# Mutations in a minibinder against a Rhodobacterales integrase

The target was an integrase from Rhodobacterales, possibly a single domain of it.

Target sequence: MTQEKVSPLRARMIEDMRIKGLGESSQKAHIRAVRYFVEFLGRSPDTATEEDLRAYQLHMVNTNVTPSTYNVRLVGLRFFFETTCKRPELKDCLHFRTEAPVTLASFPSFAAI

Starting minibinder: MTFKELIKKYDLDFDAAKELLKEFYEEQKKRGASEKTIEKIFKKQYKEFMDAMNEMDNDDDYD

Predicted complex (target, then binder):
Amino acid sequence: MTQEKVSPLRARMIEDMRIKGLGESSQKAHIRAVRYFVEFLGRSPDTATEEDLRAYQLHMVNTNVTPSTYNVRLVGLRFFFETTCKRPELKDCLHFRTEAPVTLASFPSFAAI
Amino acid sequence: MTFKELIKKYDLDFDAAKELLKEFYEEQKKRGASEKTIEKIFKKQYKEFMDAMNEMDNDDDYD
């Protein structure tokens, strides 16, 4: 009765996570991460482009998703695209959000040479 | 302390979490962070990641 909520892609991702031996909490977090992305994208997540991933990351920044939650979602998306979609190159489009190092705000722009 | 030593110290269970921490470690090394600073930030990021995962288990749907 409730199995209608499981798409073919979601089912395959769950299988992939079970093969990898991920714990239940990790599996739930990864599924949620993909669901949040699908809600943003409005299309099947396997159709995502590099521009879609860029836009999603900006969306999370613009809606004040915390860096920790942002990174958890990215971990799930990176797993999904690499393992389930067989598109490991998309990982290069998913940039973990780190706070500035304890030492100093650090991009090499105007002060660095 | 090397990345492998940090991973063993915190007994990470998640392959994807290892990716996050590896990229974080390498990024901080490229920025010139000291090993002491990297360890401090690494410990913080691991704790925050685990806390966020646990909080997501208790969150409502994104409704």

All structures and changes in binding described here were computed from predicted interfaces, not measured.

## A16M/E19I/F24Y

The A16M/E19I/F24Y design was predicted to bind worse than the starting sequence. Originally, binder A16 lay against target V75, E19 formed salt bridges with target R78 and K91, and F24 touched target T98. The mutant could not be placed reliably, so its contacts offered no explanation, although isoleucine cannot form those salt bridges.

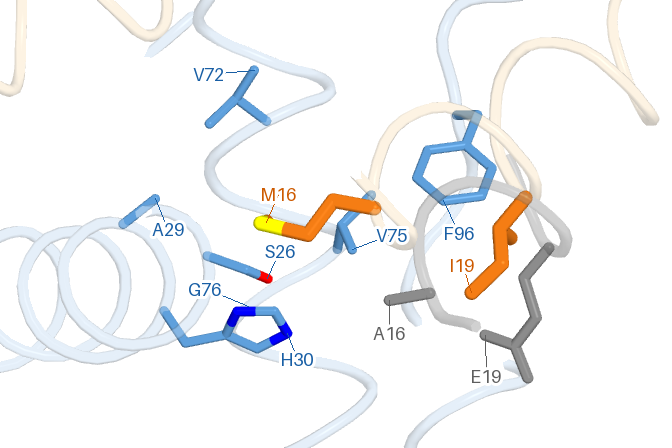
A16M and E19I near target V72, V75 and F96, with old side chains gray, new ones orange and target residues blue. In every panel, a dashed line is a polar contact in that particular model; the text counts only contacts that most of the models share.

## L20Q

L20Q lowered predicted affinity. The leucine, in the binder's second helix, had rested against target N71, V75 and F96. No dependable binding position emerged for the mutant, but a polar amide probably suited this largely hydrophobic patch poorly.

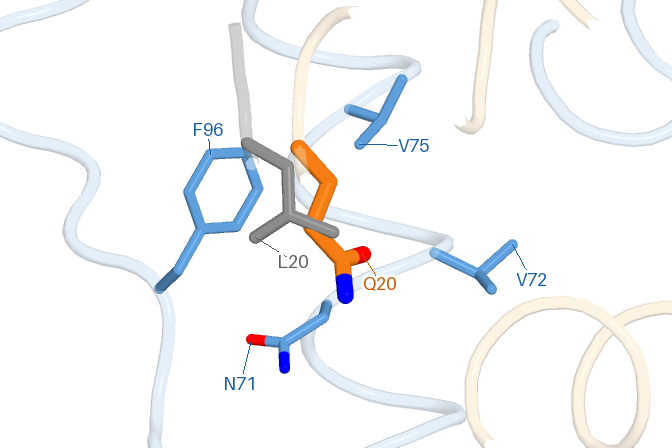
L20Q beside target N71, V75 and F96.

## F14E/M56E

F14E/M56E came out ahead in the prediction and became the parent sequence. Binder F14 had only grazed target S26, whereas E14 hydrogen-bonded to it. Binder M56 had touched target R32 and V72; E56 left the valine and formed a salt bridge with the arginine. Binder D57 also switched from target S25 to R32. Both loop glutamates thus found polar partners, and either could have contributed.

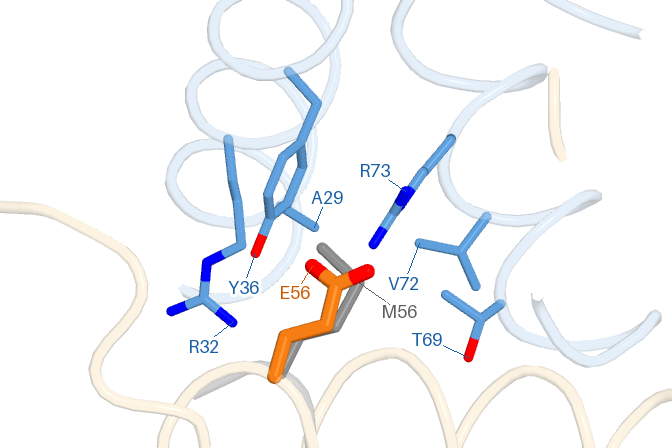
M56E with target R32 and V72.

## L12V/M53F/D59P

Predicted affinity rose with L12V/M53F/D59P, which was carried forward. In the binder's third helix, F53 kept the methionine's contacts with target S25, A29 and V72 and also reached S26. Binder positions 12 and 59 had no lasting contact before or after. Elsewhere, binder D61 gained a salt bridge to target R35, while E19 lost its bridge to target K91. The aromatic ring may have covered the surface better, but its effect was not isolated.

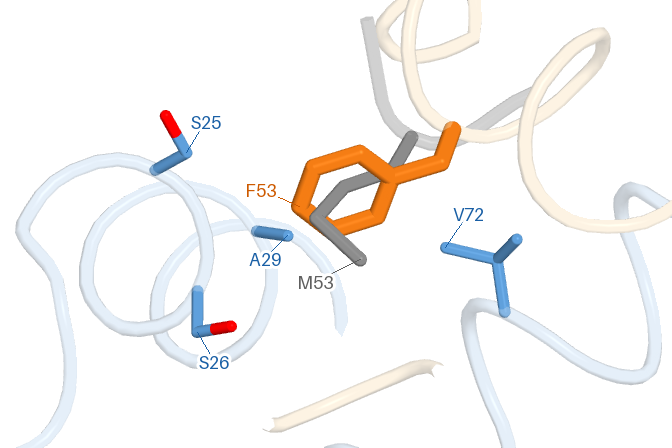
M53F against target S25, S26, A29 and V72.

## F49Y

F49Y was predicted to be harmful. The tyrosine, in the binder's third helix, retained the phenylalanine's contacts with target V72 and V75 and added N71, while binder E19 lost touch with V75. The hydroxyl made no hydrogen bond to the target and may have been costly to bury.

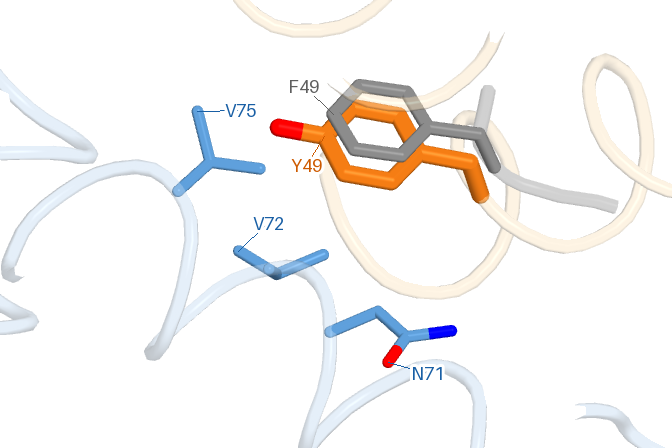
F49Y beside target N71, V72 and V75.

## F24I/F49L/E56D

F24I/F49L/E56D fell far behind the parent sequence in the prediction, and the binder shifted. Binder I24 kept target T98 but lost F96, L49 kept target V72 but lost V75, and D56 lacked the glutamate's salt bridge to target R32. Each side chain was smaller, suggesting insufficient reach, though none could be blamed individually.

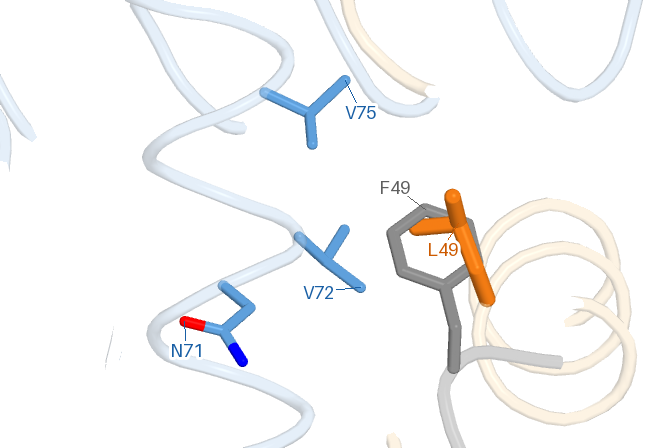
F49L near target V72 and V75.

## E14F

Restoring phenylalanine with E14F made predicted affinity much lower. Binder E14 had hydrogen-bonded to both the side chain and backbone of target S26; the ring merely leaned on that serine, and the binder moved. This single mutation supported a role for the glutamate as a polar anchor.

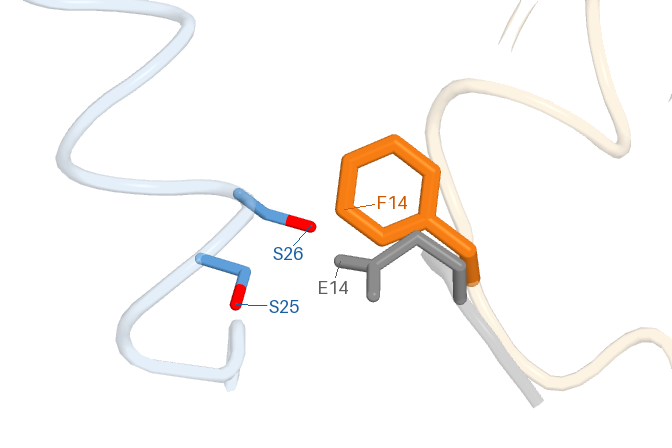
E14F beside target S25 and S26.

## E14A/D60E/D61W

E14A/D60E/D61W was predicted to bind far worse. Binder A14 lost the hydrogen bonds to target S26, while E60, at a previously unengaged position, bonded through its backbone to target R35. With the binder displaced, W61 exchanged salt bridges to target R32 and R35 for a broad surface including L9, I31 and V34. This hydrophobic contact apparently did not offset the polar losses.

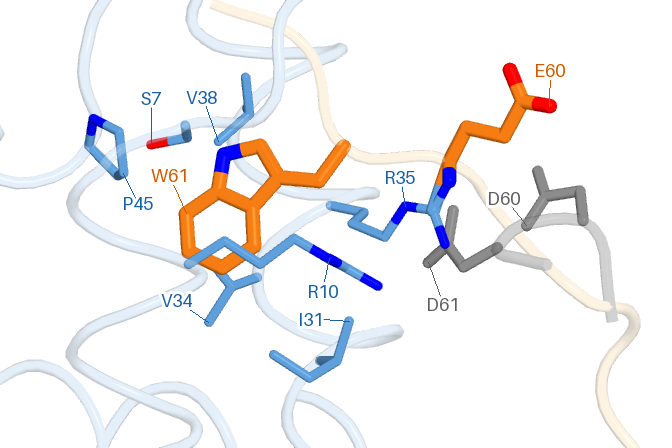
D61W and D60E near target I31, V34 and R35, with the old binder laid onto the new pose.

## D57A

D57A came out behind in the prediction. Binder D57 had no persistent contact in the parent sequence, and alanine gained one with target S25. However, hydrogen bonds from binder residues 14–16 to the backbone of target S26, to S26 itself or to G23 were partly lost, suggesting an indirect cost.

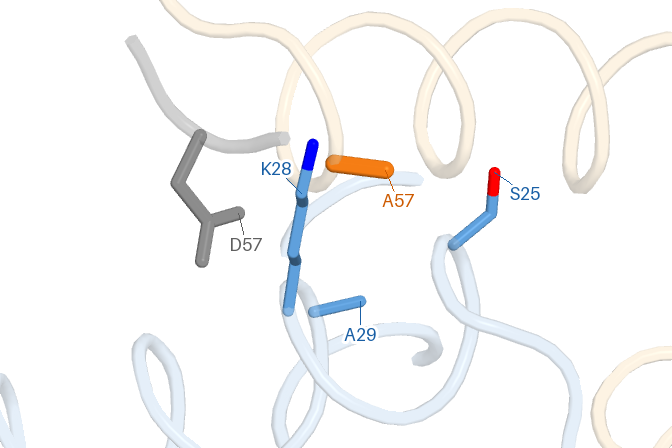
D57A near target S25, K28 and A29, with the old binder laid onto the new pose.

## A16T/L20D/F49L

Predicted affinity dropped sharply with A16T/L20D/F49L, and no trustworthy complex was obtained. Binder A16 had bonded through its backbone to target S26, L20 had touched target N71 and F96, and F49 had covered target V72 and V75. A charge at position 20 was a plausible liability, but the other mutations may also have mattered.

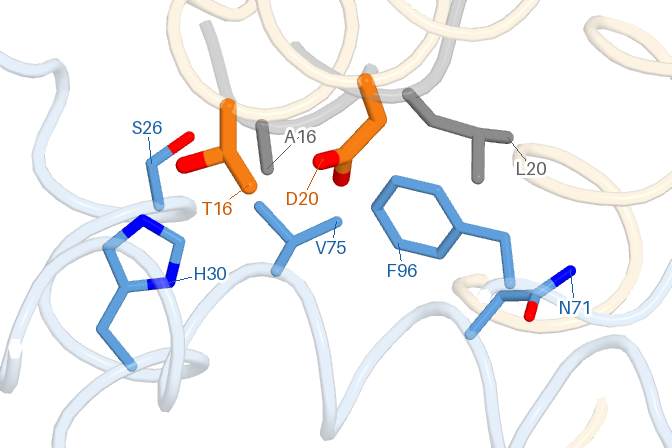
L20D and A16T near target S26, N71, V75 and F96, with the variant laid onto the earlier design's pose.

## F24R/D57S

F24R/D57S was predicted to bind worse. Binder R24 kept target F96 and exchanged the T98 contact for a hydrogen bond to the backbone of target R97. Binder S57 newly touched target S25 and A29, but D61 lost its salt bridge to target R35. The new contacts did not clearly explain the decline.

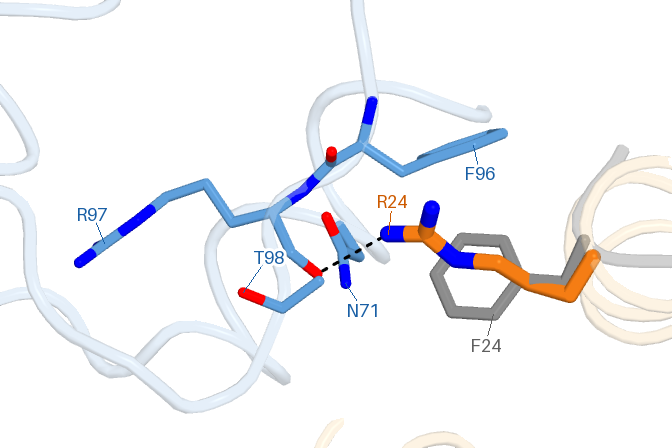
F24R beside target F96, R97 and T98.

## L20S

L20S was harmful in the prediction. Where binder L20 had pressed against target N71 and F96, serine only brushed those residues and V75. As with glutamine, the site seemed to disfavor a polar replacement.

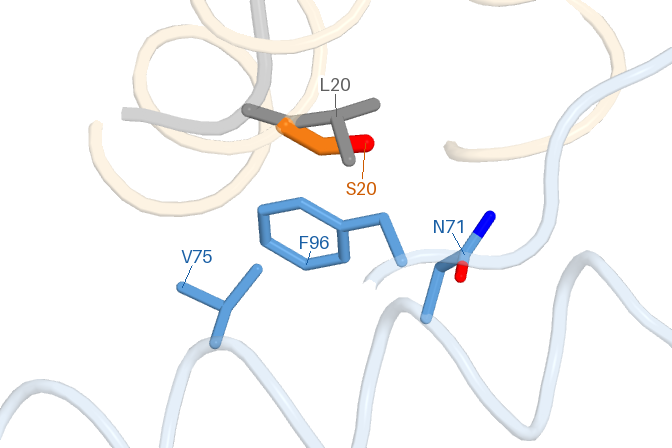
L20S near target N71, V75 and F96.

## D15W/F49Q/D60N

D15W/F49Q/D60N gave much lower predicted affinity and repositioned the binder. Binder W15 kept target L22 and spread over V75, R78 and F79, but lacked the aspartate's hydrogen bond to the target G23 backbone. Binder Q49 scarcely reached target V72 and V75, and position 60 remained unengaged. Losing the ring at 49 may have outweighed the tryptophan's new contacts.

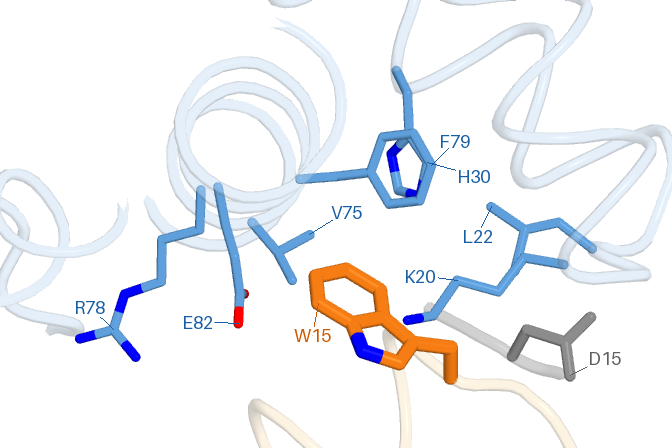
D15W among target L22, V75, R78 and F79.

## L20V

L20V was predicted to be helpful and became the parent sequence. Binder V20 touched target N71 and F96, as leucine had, but the binder resettled. Its A16 met target V75 and its E19 gained target R78 and F96, while D15 lost target L22 and G23. A shorter, still hydrophobic side chain may have let the second helix seat better.

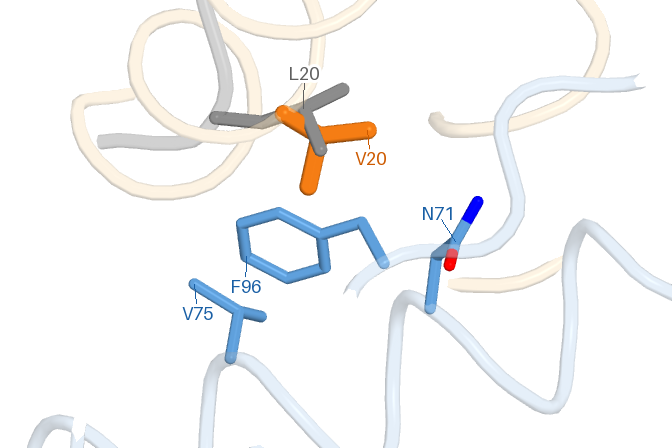
L20V against target N71, V75 and F96.

## T37E

T37E was predicted to be harmless but brought no gain, and was not retained. Neither residue at this position in the binder's third helix engaged the target, consistent with the unchanged outcome.

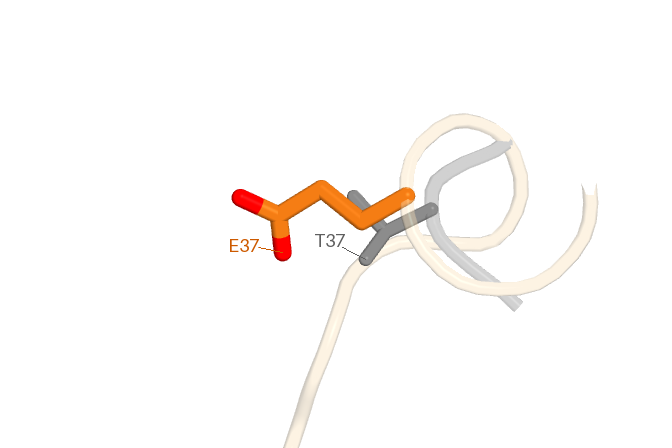
T37E, with no target residue close enough to be drawn.

## A52M

The A52M design was predicted to bind much worse. Binder A52 had sat against target S68; methionine also reached T69, and the binder shifted. The longer side chain probably crowded a closely fitting part of the interface.

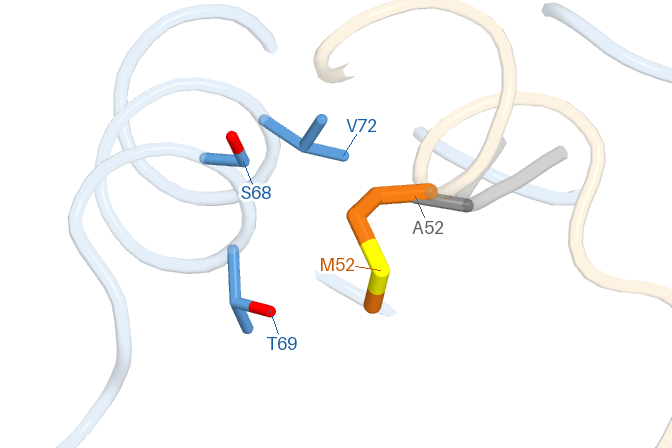
A52M beside target S68, T69 and V72.

## What the predictions favored

The best design carried L12V/F14E/L20V/M53F/M56E/D59P. It came out far ahead of the starting sequence in the prediction, with a confidently modelled interface.

Final minibinder: MTFKELIKKYDVDEDAAKEVLKEFYEEQKKRGASEKTIEKIFKKQYKEFMDAFNEEDNPDDYD

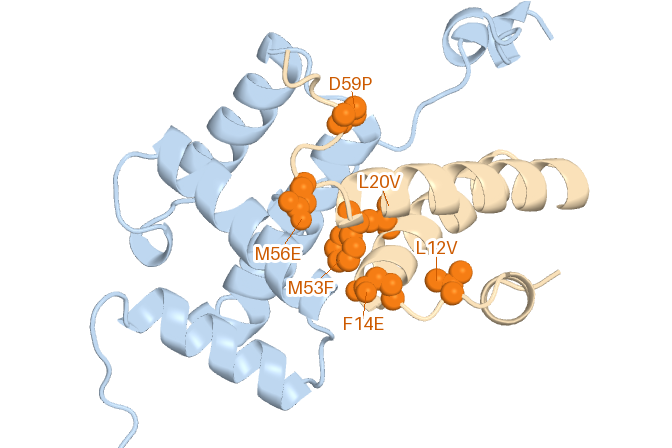
The final complex, with the target pale blue, the binder pale orange and side chains that differ from the start as orange spheres.

The predictions favored a hydrophobic center with polar contacts around it. Binder F49 covered target V72 and V75, and F53 lay across target S26, A29, H30 and V72, although its benefit was seen only alongside other mutations. A compact hydrophobic residue suited binder position 20, against target N71 and F96, and alanine suited position 52, against target S68. Binder A16 and F24 touched target V75 and T98, respectively, but were never varied alone.

Among the polar contacts, binder E14 hydrogen-bonded to target S26, and E19 paired with target R78. Target R32 was held by the binder backbone at positions 53 and 55; the earlier E56 salt bridge did not persist.

The predictions argued against polar residues at binder position 20, tyrosine at 49, a long side chain at 52, and loss of E14 or D57. Additional contacts were not enough in themselves, as several designs gained them and still had lower predicted affinity.